# Side-chain changes in a minibinder against a DUF45 domain-containing protein

## The starting design

The starting design is a 63-residue minibinder that meets its target, a DUF45 domain-containing protein from a Trueperaceae bacterium, through strands and loops.

Target sequence: MKLEQAKELAIKLMQEHGLNDWSFKFDHAKRRFGACNYTKKTISLSKHLSLLNSCDEVQDTILHEIAHALCPRDGHGKLWQAKCREIGAKPERLYTAEQVKGLEANYILYCPNCNFEHERFRRSRKKYYCASCCKKYNNNRVDQRFLLQWRPNKPKAN

Starting binder sequence: MYRVYDKNGKEVDIFILFDEEDDEMIIFDAETKTPLFQLDKDGDKLSTDYRLSPPDYTLERIK

Here is the predicted structure of the unmutated complex.
């Protein structure tokens, strides 16, 4: 969906649902499609994922975040689910790969000592340490045994 | 500073990762390595669809 159209749609839907004092913005998230920040009264969409996905998926994401703004303490609970049905959003907590076209991460940042893994799109020269292992084995102090490692993320066959 | 509680009110051991690629902080369960909450870089809670599954955790910000 074109970003200009996505912005117009977001502002329209926010106005229709009583969020006239809220702000809209795009962000650079590659995995998070939308977000609602109730403290800052801001709804945001991923620029990357908005460009990759249809108007229907962008609209559903906008309505999902509007439902969070209207139910600020319910998370994905019963009140949020009911609000989603009322305004026409899917009452689902998570989008699946069948529903939303996403970006594929190129790398895995992982702990060599435990099962911690985190997907990353780019390698970094920063040194990262496994917080859990440093806590468990070194009194929360940095420990070179728990320096996180990088491996390629293998493309899914199919 | 943050504290996290499960559905029974028991405090959960956590760690925080700054993910500059998504411009957010992620709070993980330290035992299961499961992401629990997402925060913006100012520490404000984000309500979002990304990989957060458990609805029964409670986040407390301590000042």
């Amino acid at each position: 969906m074109k970003l200009e159209q996505a912005k117009e749609l977001a502002i329209k839907l926010m106005q229709e649902h009583g969020l006239n004092d809220w702000s809209f913005k795009f962000d650079h998230a590659k995995r998070r499609f939308g977000a609602c920040n109730y403290t800052k009264k801001t709804i945001s969409l991923s620029k990357h994922l908005s460009l990759l996905n249809s108007c229907d998926e962008v609209q559903d994401t906008i309505l999902h975040e509007i439902a969070h703004a209207l139910c600020p303490r319910d998370g994905h609970g019963k009140l949020w689910q009911a609000k989603c049905r009322e305004i026409g959003a899917k009452p689902e907590r998570l989008y699946t790969a069948e529903q939303v076209k996403g970006l594929e991460a190129n790398y895995i940042l992982y702990c060599p000592n435990c099962n911690f893994e985190h997907e990353r799109f780019r390698r970094s020269r920063k040194k990262y340490y496994c917080a859990s292992c440093c806590k468990k084995y070194n009194n929360n102090r940095v420990d070179q045994r728990f320096l996180l490692q990088w491996r390629p993320n293998k493309p899914k066959a199919n | 500073m943050y504290r996290v509680y499960d559905k029974n009110g028991k405090e959960v051991d956590i760690f925080i990762l700054f993910d500059e690629e998504d411009d957010e902080m992620i709070i993980f369960d330290a035992e299961t390595k499961t992401p629990l909450f997402q925060l913006d870089k100012d520490g404000d809670k984000l309500s979002t669809d990304y990989r957060l599954s458990p609805p029964d955790y409670t986040l407390e910000r301590i000042k």

The binder's fifth strand runs along target G34 to C36, placing binder D49 near target E65. One acidic stretch, binder E20 to E24, faces target R32 and R120, while another, D40 to D44, gathers around target K40. Binder F15 and F28 rest on target F116.

All structures and effects on binding described here are a model's plausible guesses, not measurements. Each variant is compared with the parent sequence, the best design up to that point, and every mutation is in the binder.

## D44N/Y50G

Loop residue D44 forms a salt bridge with target K40 and lies against T39, while Y50 rests on target R32. The variant is predicted to bind more weakly and has no reliable placement. The lost charge or the added flexibility of glycine could be responsible, so the parent stays.

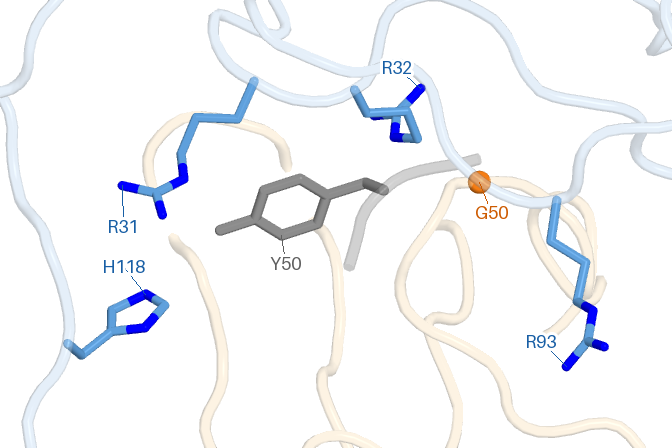
Y50G near target R31, R32, R93 and H118, overlaid on the parent's pose, with the old side chain gray, the new one orange and target residues blue. The close-ups each come from a single predicted structure, whose polar contacts are dashed; some don't hold up in repeat predictions, and the text doesn't count them.

## E24D

E24, on the third strand, pairs with target R32. Predicted affinity falls, and the complex becomes uncertain. Aspartate keeps the charge but is one methylene shorter, which suggests that this salt bridge depends on reach.

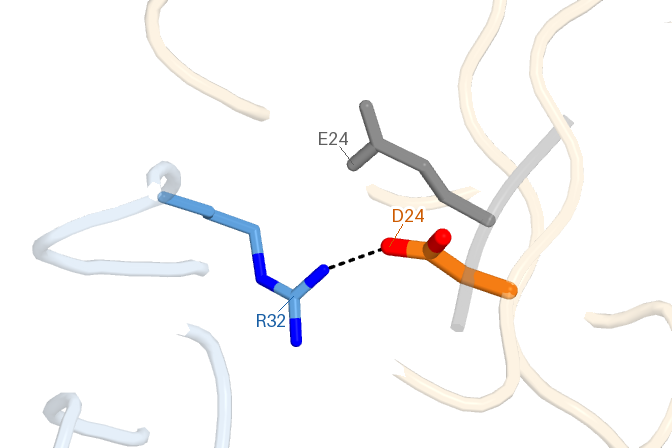
E24D beside target R32.

## D40Q/S53Y

Loop residue D40 hydrogen-bonds to target N37 and pairs with K40, whereas S53 only grazes target L94. The variant underperforms in silico, with no dependable pose. Glutamine gives up a charge and tyrosine adds bulk, and their effects cannot be separated.

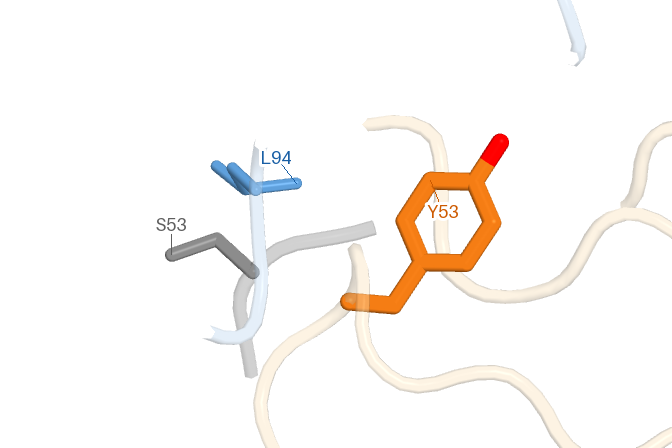
S53Y near target L94, overlaid on the parent's pose.

## L17T/D44T

L17, on the second strand, leans on target H118, and D44 contacts target T39 and K40. The modelled interaction gets weaker, and the binder's position is unresolved. Threonine offers less hydrophobic surface than leucine and lacks aspartate's charge, so either mutation may contribute.

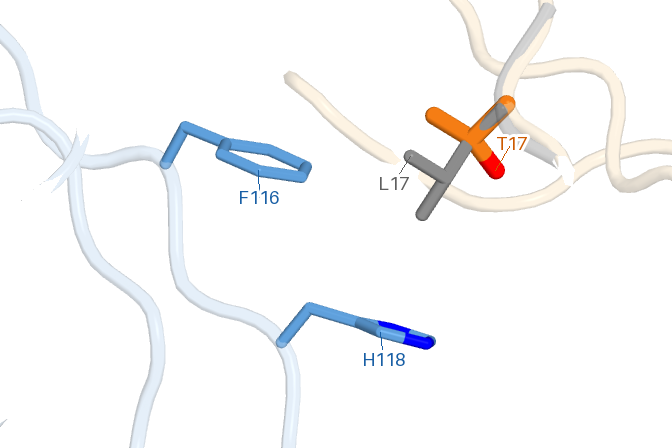
L17T near target F116 and H118, overlaid on the parent's pose.

## S47M/S53Y

S47, on the fifth strand, shares a backbone hydrogen bond with target C36 and touches H68. S53 sits at the rim by target L94. The pair is predicted to impair binding and yields no trustworthy complex. Both side chains grow, so crowding is possible, though neither is tested alone.

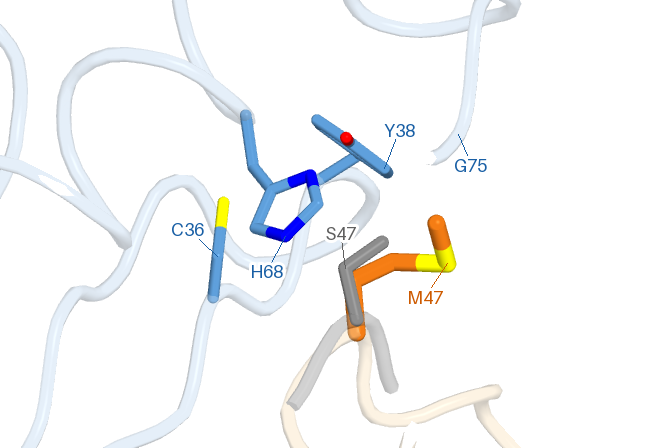
S47M with target C36, Y38, H68 and G75.

## E20A/E24D

Loop residue E20 forms a salt bridge with target R120 and a hydrogen bond with Y128, while E24 reaches target R32. Predicted affinity drops, and no clear pose emerges. Alanine can make neither polar contact, but E24D is already unfavorable alone, so the cost of E20A is unknown.

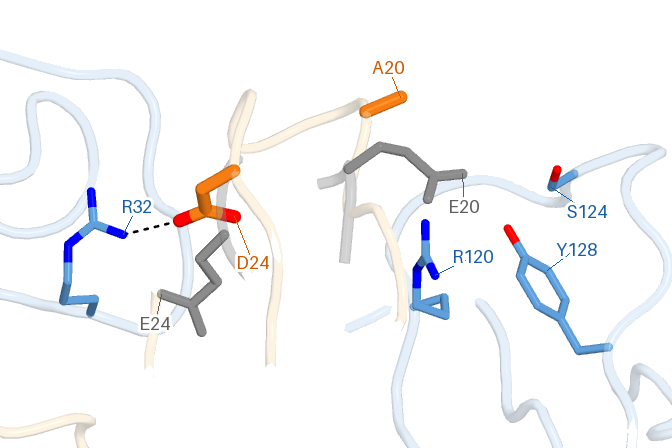
E20A/E24D with target R32, R120, S124 and Y128.

## D22E/A30E

In the binder's loops, D22 touches target A29 and hydrogen-bonds to the K30 backbone and, through its own backbone, to R32. A30 hardly reaches target S132. This variant is predicted to bind more tightly and becomes the parent sequence.

E22 keeps those contacts, adds packing against target K30 and R31, and hydrogen-bonds to the R31 backbone. E30 rests against target S132 and hydrogen-bonds to it. Elsewhere, binder D19 gains packing on target H118, while binder D13 and F15 lose target K135 and A131, respectively. The longer side chains probably bring more polar partners within reach, although the credit cannot be divided.

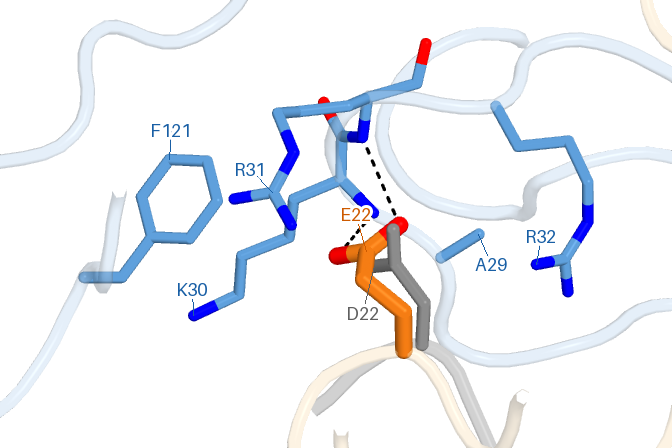
D22E with target A29, K30, R31, R32 and F121.

## I14V/D44E

I14, on the second strand, brushes target K135, and D44 still contacts target T39 and K40. The modelled interaction gets much weaker, with no credible placement. Glutamate preserves the charge, so aspartate's length may matter here, unless the smaller valine disturbs the strand.

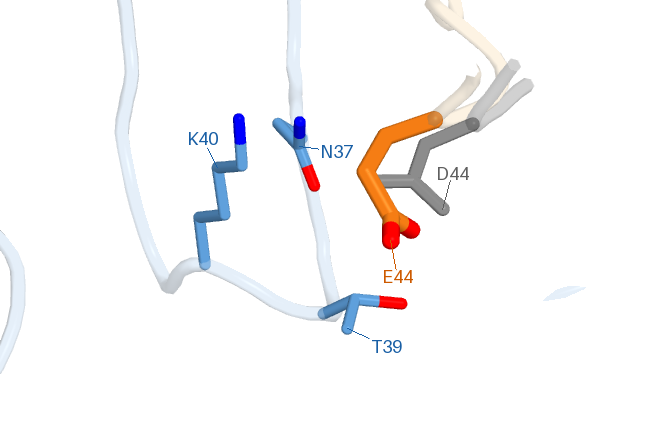
D44E with target N37, T39 and K40.

## D19R/Y50M

In this parent, D19 on the second strand pairs with target R31 and hydrogen-bonds to H118. Y50 only skims target R31 to F33, R93 and L94. Predicted affinity falls sharply, and the pose is uncertain. An arginine facing target R31 would turn attraction into repulsion, a likely cause, though methionine may contribute.

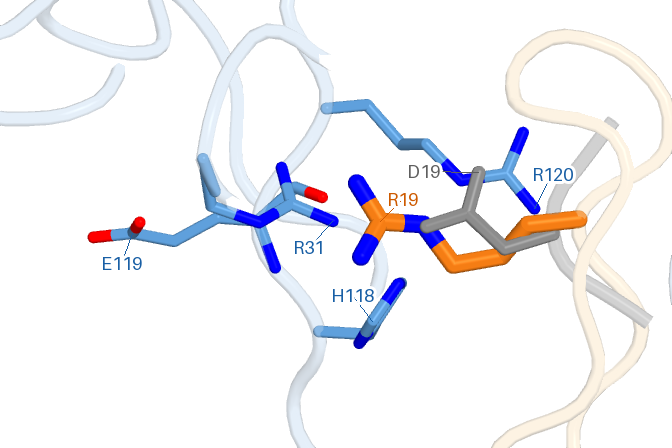
D19R near target R31, H118, E119 and R120, overlaid on the parent's pose.

## E21L

Loop residue E21 lies against target R120 and F121 and hydrogen-bonds to the backbone of F121 and R122. The variant is predicted to bind far more weakly and cannot be placed reliably. A leucine side chain accepts no hydrogen bonds, so this site probably needs the carboxylate more than it needs hydrophobic packing.

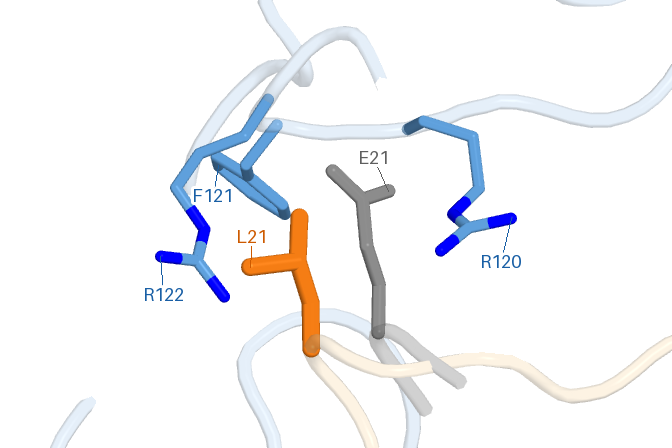
E21L with target R120, F121 and R122.

## E22R/L46I

E22 nestles against target A29 to R32, and loop residue L46 touches target R32, A35 and N37. The variant underperforms by a wide margin in silico, leaving the complex undefined. Positive charge probably suits the target's K30, R31 and R32 poorly, although isoleucine's different branching could also matter.

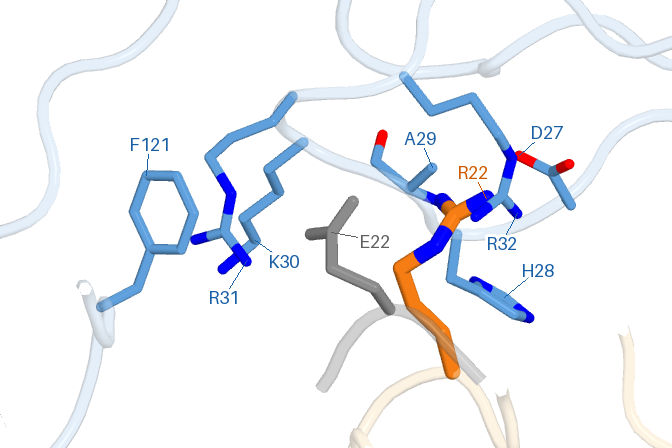
E22R near target D27, H28, A29, K30, R31, R32 and F121, overlaid on the parent's pose.

## S47D/Y50S

S47 adjoins target C36 and H68, while Y50 makes only glancing contacts around target R32 and R93. The modelled interaction gets stronger, and both mutations pass into the parent sequence.

D47 keeps serine's contacts, and S50 merely grazes target H76, so the new contacts at these positions do not explain the gain. Between them, however, binder D49 now touches target F33 and hydrogen-bonds to the F33 and G34 backbone, while binder L46 loses target R32. The strand may sit better overall. Tyrosine is evidently dispensable in this combination, though the variants with G50 or M50, each carrying another mutation, fare worse in the predictions.

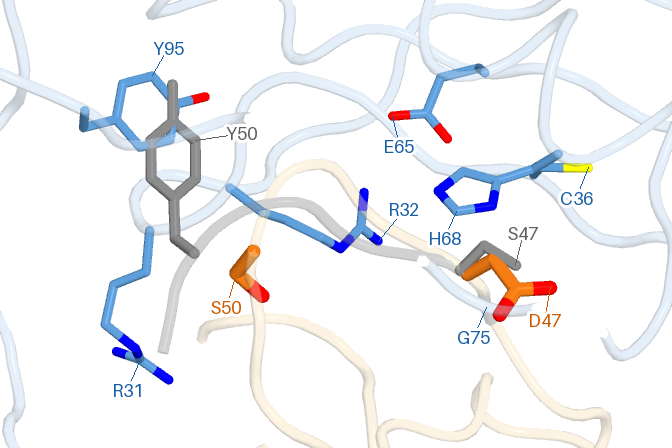
S47D/Y50S with target R31, R32, C36, E65, H68, G75 and Y95.

## E21R/D44S

E21 pairs with target R120 and holds the F121 and R122 backbone, while D44 pairs with target K40. These mutations are predicted to impair binding severely, and no convincing pose remains. Both remove an acid from a basic patch, and R21 adds likely repulsion. This agrees with E21L without isolating either mutation.

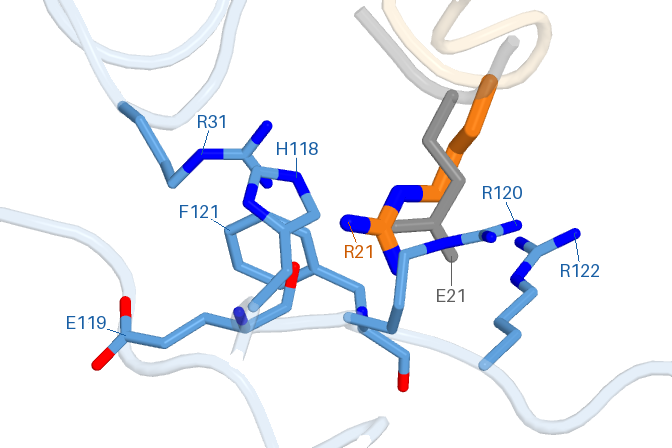
E21R near target R31, H118, E119, R120, F121 and R122, overlaid on the parent's pose.

## D49R

D49, on the fifth strand, touches target R32, F33 and Y95 and hydrogen-bonds to the F33 and G34 backbone. Its own backbone bonds to target E65, whose negative charge lies close to its carboxylate. Predicted affinity rises greatly, and the variant becomes the parent sequence.

R49 forms salt bridges with target E57 and D60, hydrogen-bonds to T61 and lies along T61, H64 and Y95. Its backbone pairs with that of target F33 and G34 and keeps the bond to E65. Nearby, binder S50 gains a backbone hydrogen bond with target Y95, and binder L46 regains target R32. The gain belongs to this one mutation, which probably relieves repulsion while reaching acids too distant for a short side chain.

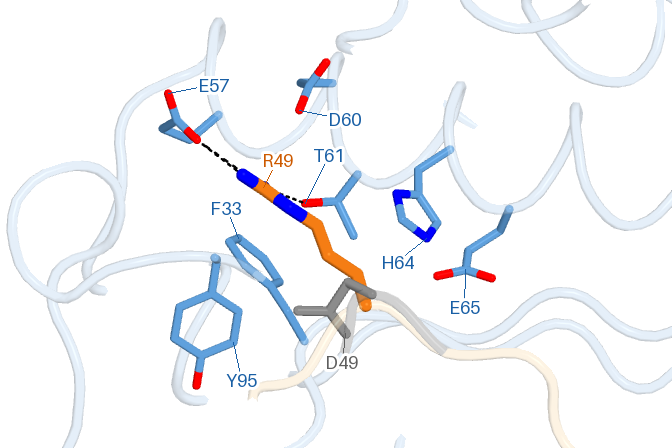
D49R with target F33, E57, D60, T61, H64, E65 and Y95.

## D40L

D40 retains its hydrogen bond with target N37 and its salt bridge with K40. The variant is predicted to bind much more weakly, with no settled position on the target. Leucine can make neither interaction. Together with the glutamine variant, this suggests a need for negative charge here.

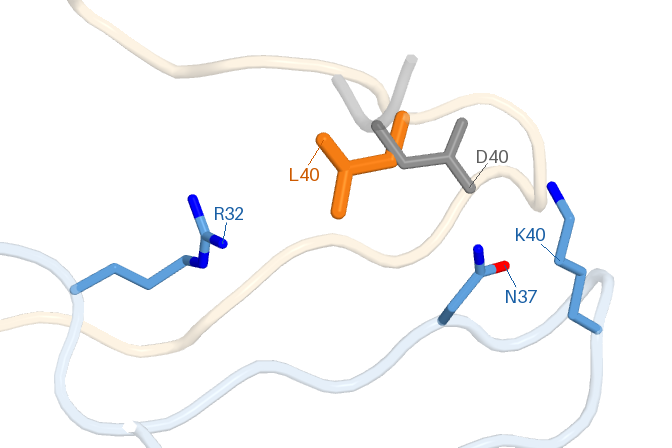
D40L near target R32, N37 and K40, overlaid on the parent's pose.

## E21I/R49A

E21 engages target R120 to R122, and R49 reaches target E57, D60 and T61. The modelled interaction gets far weaker, and the binder has no reliable pose. Neither replacement can form side-chain salt bridges or hydrogen bonds. Both losses probably count, but their shares are unknown, and the parent is kept.

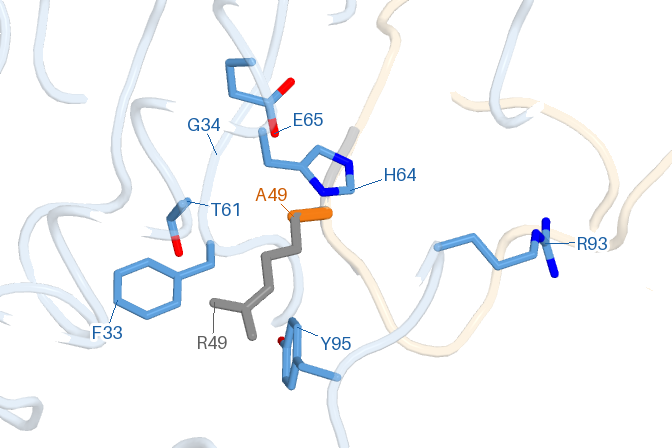
R49A with target F33, G34, T61, H64, E65, R93 and Y95.

## The resulting design

The best design carries D22E/A30E/S47D/D49R/Y50S. It is predicted to bind far more tightly than the starting design, with a confidently modelled interface.

Final binder sequence: MYRVYDKNGKEVDIFILFDEEEDEMIIFDEETKTPLFQLDKDGDKLDTRSRLSPPDYTLERIK

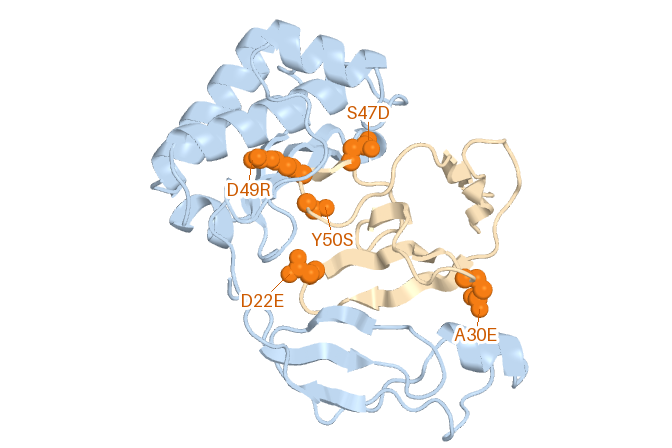
The final complex, with the target pale blue, the binder pale orange and side chains that differ from the start as orange spheres.

## What this target wants from a binder

The predictions favor acids against the target's basic loops and a long, positive side chain toward its acidic helix. Single mutations give the firmest evidence. They support arginine at binder position 49 for target E57 and D60, glutamate at 21 for target R120 to R122, glutamate at 24 for target R32, and aspartate at 40 for target N37 and K40.

Paired mutations give more tentative support to binder E22 with E30, and D47 with S50, and to retaining D19 and D44. The final model also has backbone pairing between the binder's fifth strand and target F33 to C36, and hydrophobic packing of binder F15, L17 and F28 on target F116, although F15 and F28 are never varied.

The predictions disfavor hydrophobic residues at binder positions 21 and 40, a shorter acid at 24 and an acid at 49. With less certainty, they also disfavor arginine at 19, 21 or 22, where it would face the target's own positive charges.